Researcher: Which surface does the nanobody cover on this DUF7668 domain-containing protein from Pseudonocardiaceae?
The target is MIPPEAVNAVQGAVALLADGDYTALQNLTQGRRFSADEIATAVREYGHKLVWPPAEALHDPDVPATERMVDGRRHIEVEFRLWTEDEGQSKFTITLILTEVLERVFGVEIATLGPA
The starting binder is QVQLVESGGGLVQAGGSLRLSCAASGRTESIYSMGWFRQAPGKEREFVAVVNWITGSTDYAHSVKGRFTISRDNAKNTVYLQMNSLKPEDTAVYYCAVAIQPSPGYLKAYWGQGTQVTVSS

Predicted complex (target, then binder):
């Protein structure tokens, strides 16, 4: 389950991806691991139109979310199945690493992006 | 370096409203988020509200949800906190904070000097 305080960070990243705003997503993650072009390529290769997840998907207790401390900072790793227009919940998965830098302020990195 | 200038604090009666402002200046090209924290006498500093500068997403402490609204002006690198239905327990020094992303995977926080908000019954 995504911790409630991290839901907005996950939603923000997923919304940018679904909207095709790969430059903003690259800015959110500073191009760490994935450039805007690499993100666009991964989406295109999957070949289905991404959509915003329904609100209940962000609160689904079955979403894998693991927490650890790294260098004194809280890290939350979330594996989120993306939603497409024709599949609904798809096998196209984004893994995000969220780093809490202040209470409720998370840095975002994409660890992996692709079909599970 | 980033400097934060808060304004808008003061004395107000319970049920009243105040609007806080915080303007960031200096190296502001990489603002990641801006927000508000508060510290009452004898208590630890606590989260109030935040806005992500890239997504526009907002978040609030449970104690202020529905009463306070955070907003931003990206062109002015300014964040606002509209505080409505103020209660005596909202009395605190309110601090602006900014998270700057100077390099990939690295965020650094800067704090303002604080502005006093006092809510009288």
């Amino acid at each position: 389950m995504i911790p409630p305080e991290a839901v907005n960070a996950v939603q923000g990243a997923v919304a940018l991806l679904a909207d095709g705003d790969y430059t903003a997503l690259q800015n959110l993650t500073q191009g760490r691991r994935f450039s805007a072009d690499e993100i666009a390529t991964a989406v295109r290769e999957y070949g289905h139109k991404l959509v915003w997840p329904p609100a209940e998907a962000l609160h689904d207790p079955d979403v894998p979310a693991t927490e650890r401390m790294v260098d004194g900072r809280r890290h939350i790793e979330v594996e989120f199945r993306l939603w497409t227009e024709d599949e609904g919940q798809s096998k196209f998965t984004i893994t995000l690493i969220l780093t809490e830098v202040l209470e409720r302020v998370f840095g975002v990195e994409i660890a992996t992006l692709g079909p599970a | 370096q980033v400097q934060l200038v808060e304004s808008g604090g003061g004395l107000v009666q319970a049920g009243g409203s105040l609007r806080l402002s915080c303007a960031a200046s200096g190296r502001t090209e990489s603002i990641y988020s801006m927000g508000w924290f508060r510290q009452a006498p004898g208590k630890e500093r606590e989260f109030v509200a935040v806005v992500n500068w890239i997504t526009g997403s907002t978040d609030y402490a449970h104690s202020v949800k529905g009463r306070f609204t955070i907003s931003r002006d990206n062109a002015k690198n300014t964040v606002y906190l509209q505080m409505n239905s103020l209660k005596p327990e909202d009395t605190a020094v309110y601090y602006c904070a900014v998270a700057i992303q100077p390099s990939p995977g690295y965020l650094k926080a800067y704090w303002g000097q604080g502005t006093q908000v006092t809510v009288s019954s």

Modeller: It covers a helical face from Asn8 to Leu28, the loop around Gln30, and a hairpin from Val101 to Gly107 with Glu103 and Arg104 at its turn. Numbering runs sequentially along each chain, without an antibody scheme. All structures and binding changes here are computed, not measured.

Researcher: Each trial changes the best binder so far, the parent. What does S57G+Y106D do, in CDR2 and CDR3?

Modeller: It is predicted to bind better and becomes the parent. Binder Ser57 and Tyr106 only graze target Asn8 and Gln30, and neither replacement keeps a contact, so the interface doesn't explain the gain.

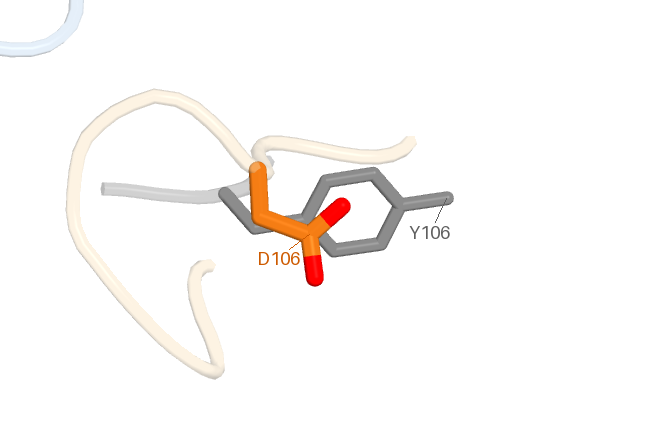
Y106D, with no target residue near enough to draw; close-ups show old side chains gray, new ones orange and target residues blue. In every panel, a dashed line is a polar contact in that particular model; the text follows the consensus of the predictions, so the two can differ.

Researcher: And I54Y+S103V, in the same loops?

Modeller: Predicted binding is worse, so the parent stays. Tyrosine keeps Ile54's contact with target Leu28 and reaches Asn27 and Gln30, but leaves Ala24. The ring may suit that helix less well, though Val103 also loses serine's faint touch on target Gln30.

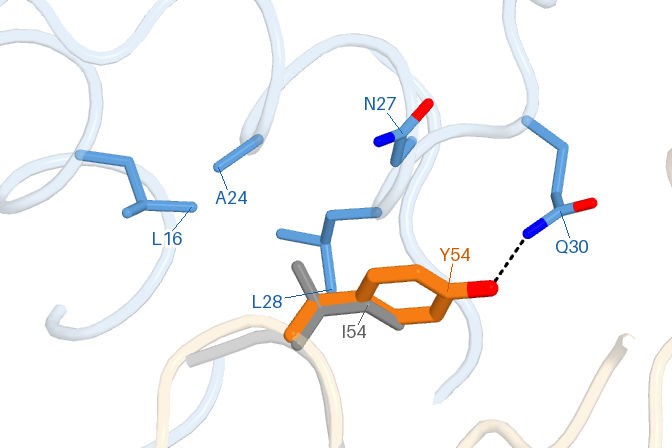
I54Y beside target Ala24, Asn27, Leu28 and Gln30.

Researcher: What about P104L+A109E in CDR3?

Modeller: That pair is predicted to bind worse. Leu104 lies along much the same target loop as proline, and Glu109 still meets target Leu102. Losing proline's rigidity or putting charge against a leucine could be the cost.

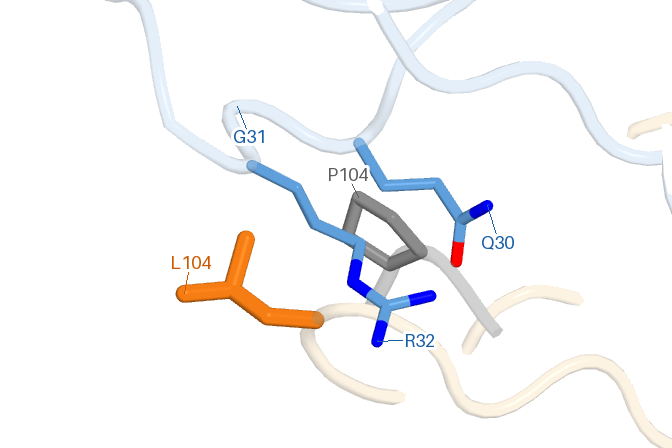
P104L near target Gln30, Gly31 and Arg32, with the old binder laid onto the new pose.

Researcher: How does A99L+Q101M+S103G fare, all in CDR3?

Modeller: It is predicted to bind better and is carried forward. Ala99 hardly reaches target Val105, whereas leucine nestles against Val101, Leu102 and Val105, plausibly filling a hydrophobic gap. Met101 stays against target Gln30 without glutamine's hydrogen bond, and Gly103 makes no lasting contact. Binder Tyr32 shifts its hydrogen bonding from the target's Phe106 backbone to those of Leu28 and Val108.

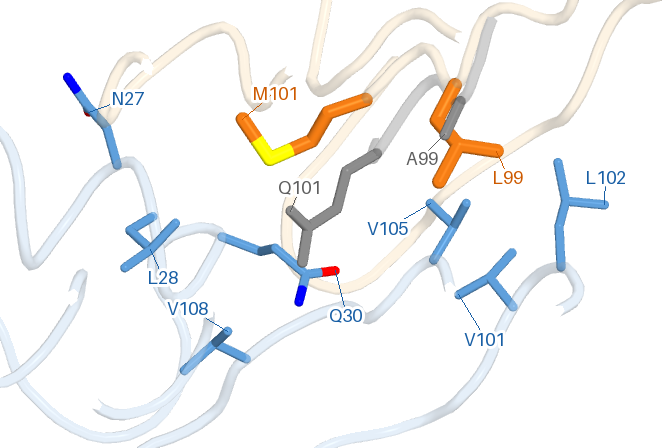
A99L+Q101M with target Gln30, Val101, Leu102 and Val105.

Researcher: What happens with S33T+D59V, in CDR1 and CDR2?

Modeller: The prediction is much worse binding. Thr33 sits more firmly on target Val105, but valine cannot keep Asp59's salt bridge to target Arg104. That lost charge pair is the likelier cause.

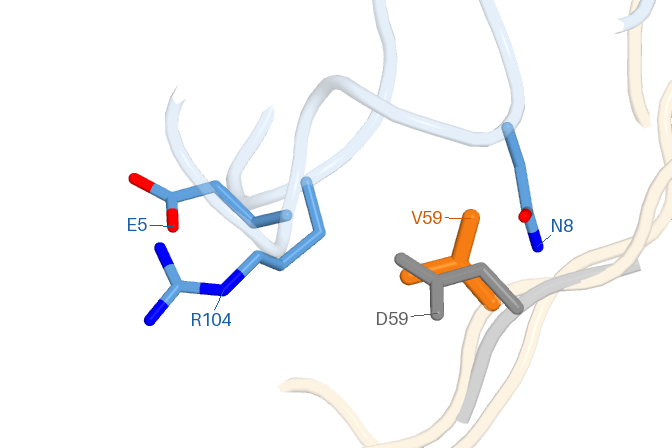
D59V near target Glu5, Asn8 and Arg104.

Researcher: And Y32T+T58L, also in those loops?

Modeller: This is predicted to bind far worse. Binder Tyr32 lies against target Leu28 and Gly107, and threonine loses that packing along with the hydrogen bonds. Leu58 keeps the backbone bond to target Asn8, so suspicion falls on the missing ring.

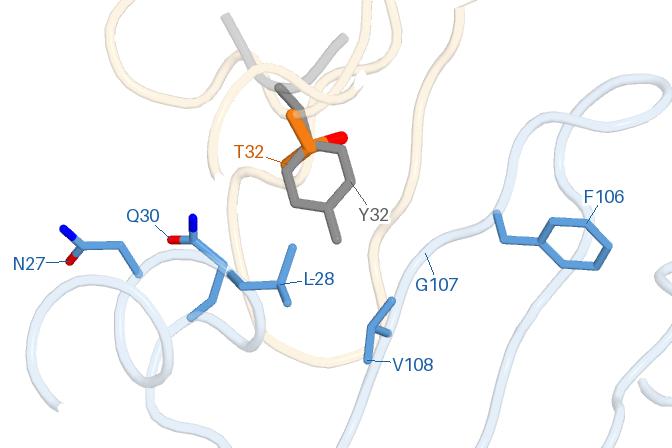
Y32T with target Leu28, Gly107 and Val108.

Researcher: What does Y32M+I54V give?

Modeller: Much worse predicted binding. Met32 still touches target Leu28 but has no hydroxyl to bond with the backbone. The shorter Val54 keeps target Ala24 and Leu28 while losing Asn27, so both swaps thin the coverage of that helix.

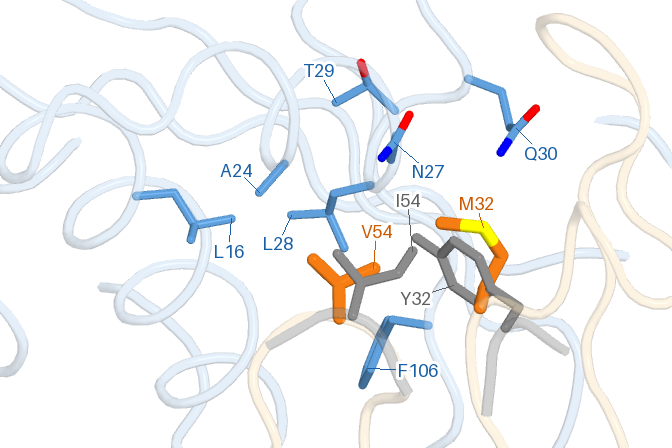
Y32M+I54V near target Ala24, Asn27 and Leu28.

Researcher: How about T55P+D59N+L99F, across CDR2 and CDR3?

Modeller: It is predicted to bind far worse, with no reliable placement, so new contacts can't be read. Proline could distort the loop over target Gly12, asparagine removes the charge facing Arg104, and phenylalanine could crowd the hairpin.

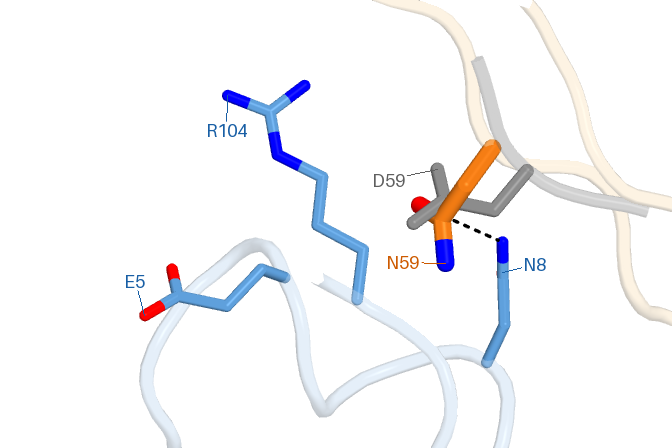
D59N with target Glu5, Asn8 and Arg104.

Researcher: And T55I+L99F?

Modeller: Predicted binding is much worse, and the pose shifts. Ile55 adds target Leu16 to threonine's Gly12 and Leu28, but Phe99 loses target Val101, and binder Tyr32 returns to the Phe106 backbone. Extra bulk at either site may displace the binder.

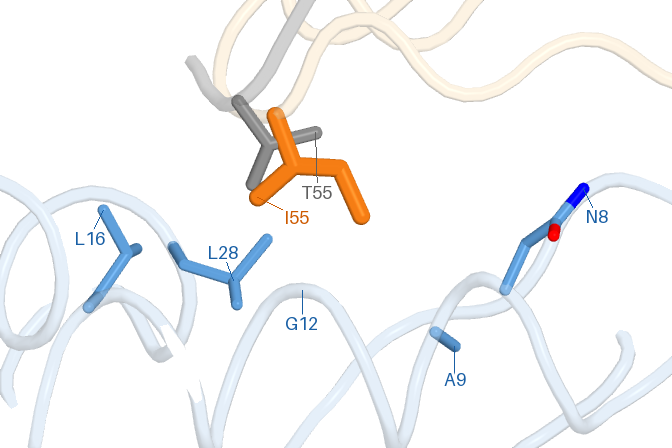
T55I near target Gly12, Leu16 and Leu28.

Researcher: What comes of Y32I+L99I?

Modeller: The pair is predicted to bind far worse. Ile99 meets the same hairpin residues as leucine, while Ile32 gives up tyrosine's contacts for target Gln30. That points toward the tyrosine, although branching at position 99 could matter too.

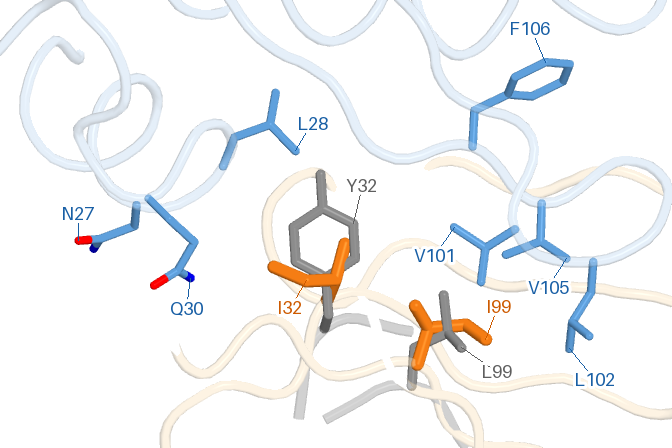
Y32I+L99I with target Leu28, Gln30, Val101, Leu102 and Val105.

Researcher: What about P102L+K108R in CDR3?

Modeller: It is predicted to bind better, giving a new parent. Neither position holds a contact before or after. Elsewhere, binder Phe37 gains target Val105 and binder Leu107 gains Val101, so the effect may be indirect, through loop shape.

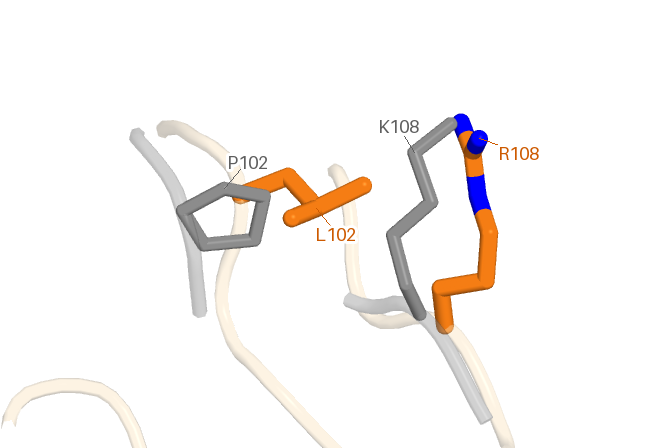
P102L+K108R, with no target residue near enough to draw.

Researcher: And Y32L+L107I, in CDR1 and CDR3?

Modeller: Binding is predicted to be worse. Ile107 preserves leucine's contacts with target Gln30 and Val101. Leu32 only brushes target Asn27 and Leu28 and loses the hydrogen bonds, making it the likelier cause.

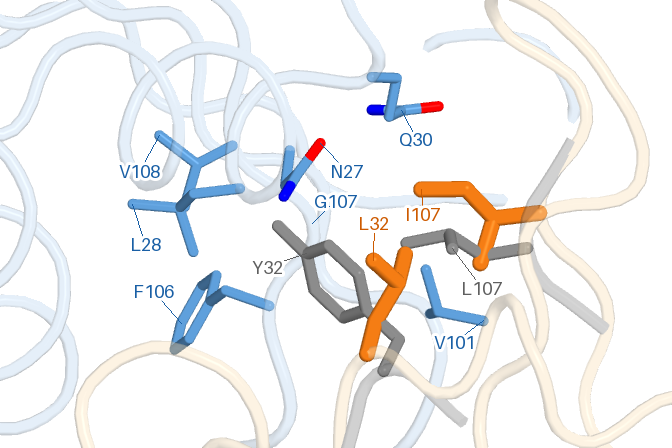
Y32L+L107I near target Asn27, Leu28, Gln30 and Val101.

Researcher: How does Y32H+T55I+L107I compare with the parent?

Modeller: It is predicted to bind much worse. His32 bonds to the target's Phe106 backbone but lacks tyrosine's packing. Ile55 keeps threonine's partners, while Ile107 loses target Gln30. Binder Phe37 and Phe47 also leave target Val105, so the losses are widespread.

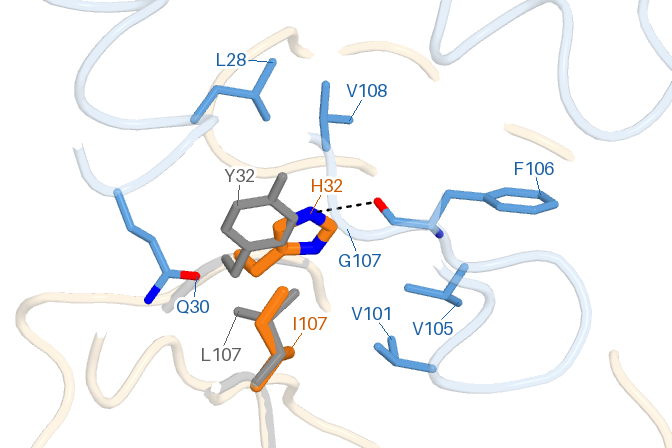
Y32H+L107I with target Leu28, Gln30, Val101 and Phe106.

Researcher: What of S33G+D59V+G105D, one in each CDR?

Modeller: Far worse binding is predicted. Asp105 forms a salt bridge with target Arg32, but glycine's backbone bond to Gln30 goes. Val59 loses the bridge to target Arg104, and Gly33 loses a light touch on Val105. The new charge pair apparently cannot offset these losses.

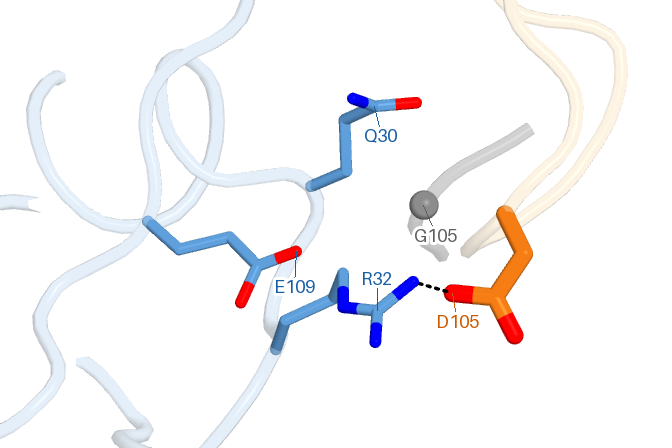
G105D near target Gln30, Arg32 and Glu109.

Researcher: And L99A+M101Q+G103S, restoring those starting residues?

Modeller: The reversal is predicted to bind much worse. Gln101 and Ser103 meet target Gln30 much as the parent's residues do, but Ala99 falls short of the hairpin, and binder Phe37 and Phe47 lose Val105. This supports Leu99 as the useful swap without isolating it.

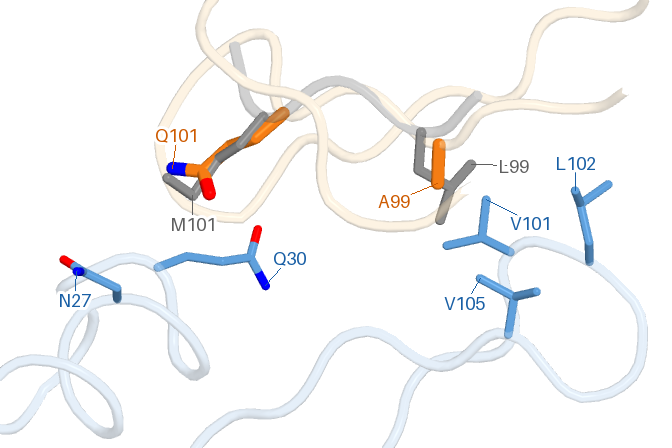
L99A+M101Q with target Gln30, Val101, Leu102 and Val105.

Researcher: What does Y32F+L107E do?

Modeller: It is predicted to bind worse. Phe32 keeps the ring against target Leu28 and Gly107 but lacks the hydrogen-bonding hydroxyl. Glu107 trades target Gln30 for a salt bridge with Arg73, while packing on target Leu102 and Val105 thins. Either swap could be responsible.

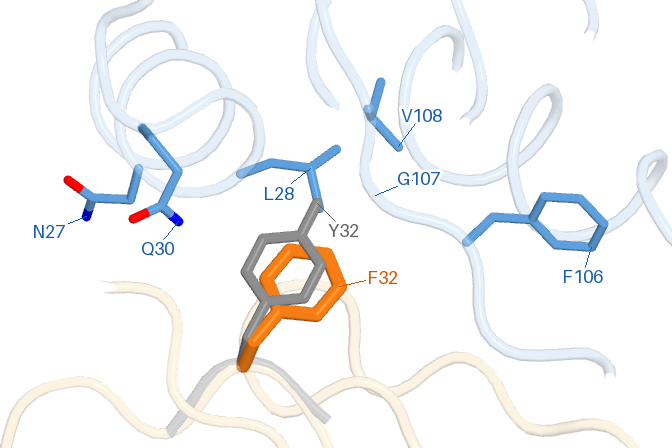
Y32F beside target Leu28, Phe106, Gly107 and Val108.

Researcher: How about L107N+A109V in CDR3?

Modeller: Predicted binding is worse. Asn107 hydrogen-bonds to target Arg73 but abandons Gln30 and Val101. Val109 touches target Leu102 as alanine does, yet binder Leu99 loses that contact. A polar bond seems a poor exchange for hydrophobic cover here.

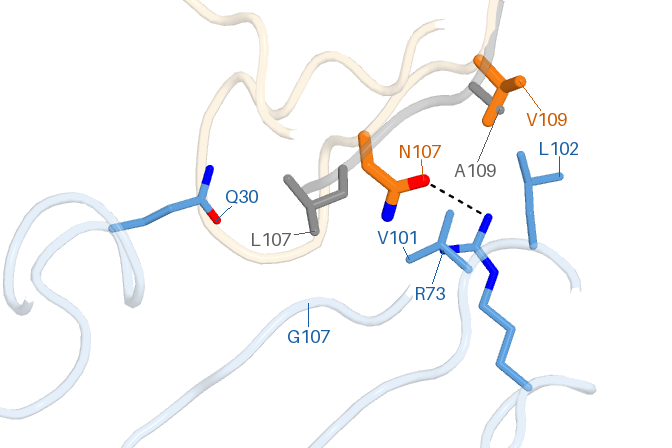
L107N+A109V near target Gln30, Arg73, Val101 and Leu102.

Researcher: And Y32T+I54S+G105P, across the CDRs?

Modeller: This is predicted to bind far worse. Thr32 and Ser54 merely skim the helix around target Leu28, probably being too small to cover it. Pro105, which has no backbone NH, loses glycine's bond to target Gln30.

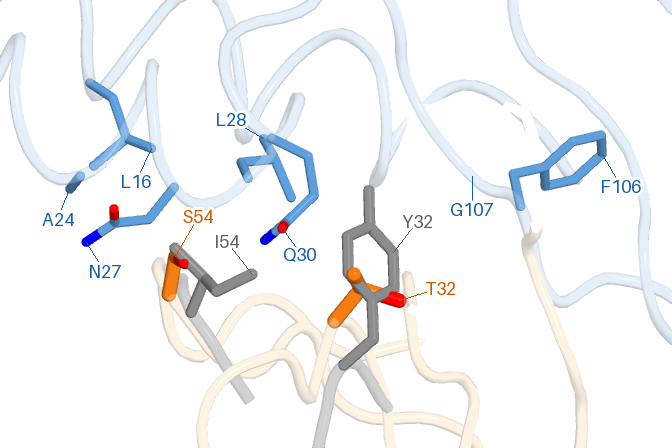
Y32T+I54S with target Ala24, Asn27, Leu28 and Gly107.

Researcher: What happens with D59Y+L99K?

Modeller: It is predicted to bind much worse, and no dependable pose emerges. Tyrosine removes the charge facing target Arg104, and lysine would bring charge to the hairpin's hydrophobic patch. Both are plausible causes.

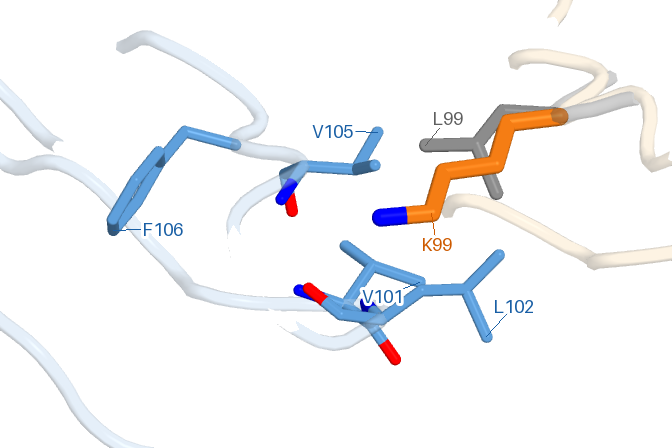
L99K near target Val101, Leu102 and Val105, with the variant laid onto the earlier design's pose.

Researcher: Which design comes out best overall?

Modeller: The one carrying S57G+A99L+Q101M+P102L+S103G+Y106D+K108R. It is predicted to bind far better than the start, with a confidently modelled interface.
Its sequence is QVQLVESGGGLVQAGGSLRLSCAASGRTESIYSMGWFRQAPGKEREFVAVVNWITGGTDYAHSVKGRFTISRDNAKNTVYLQMNSLKPEDTAVYYCAVLIMLGPGDLRAYWGQGTQVTVSS

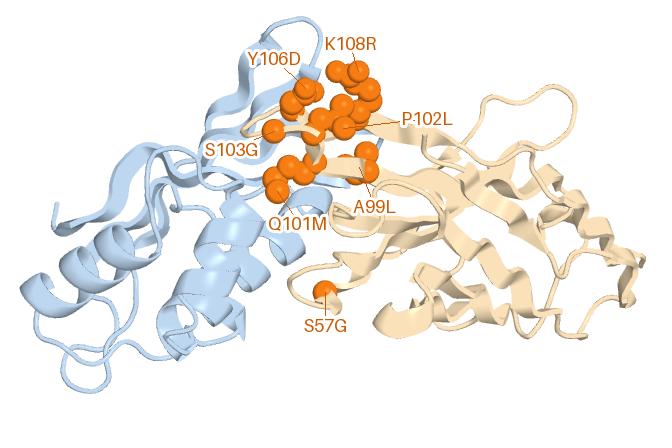
The final complex, with the target pale blue, the binder pale orange and side chains that differ from the start as orange spheres.

Researcher: What does this target want from a binder?

Modeller: The predictions favor hydrophobic cover over target Val101, Leu102 and Val105, supplied by binder Leu99, Leu107 and Ala109 with framework Phe37, Phe47 and Trp111. At position 99, designs with leucine outdo those with smaller, aromatic, beta-branched or charged residues.

They also favor binder Tyr32, whose ring covers target Leu28 and Gly107 while it bonds to the backbone, and an acidic Asp59 facing target Arg104. Binder Ile54 and Thr55 fit the helical face, and Pro104 and Gly105 follow the target's Gln30 loop.

The predictions argue against replacing that tyrosine, neutralizing that aspartate, or giving up existing contacts to reach target Arg32 or Arg73. Since every trial combines swaps, these preferences for individual positions remain inferences.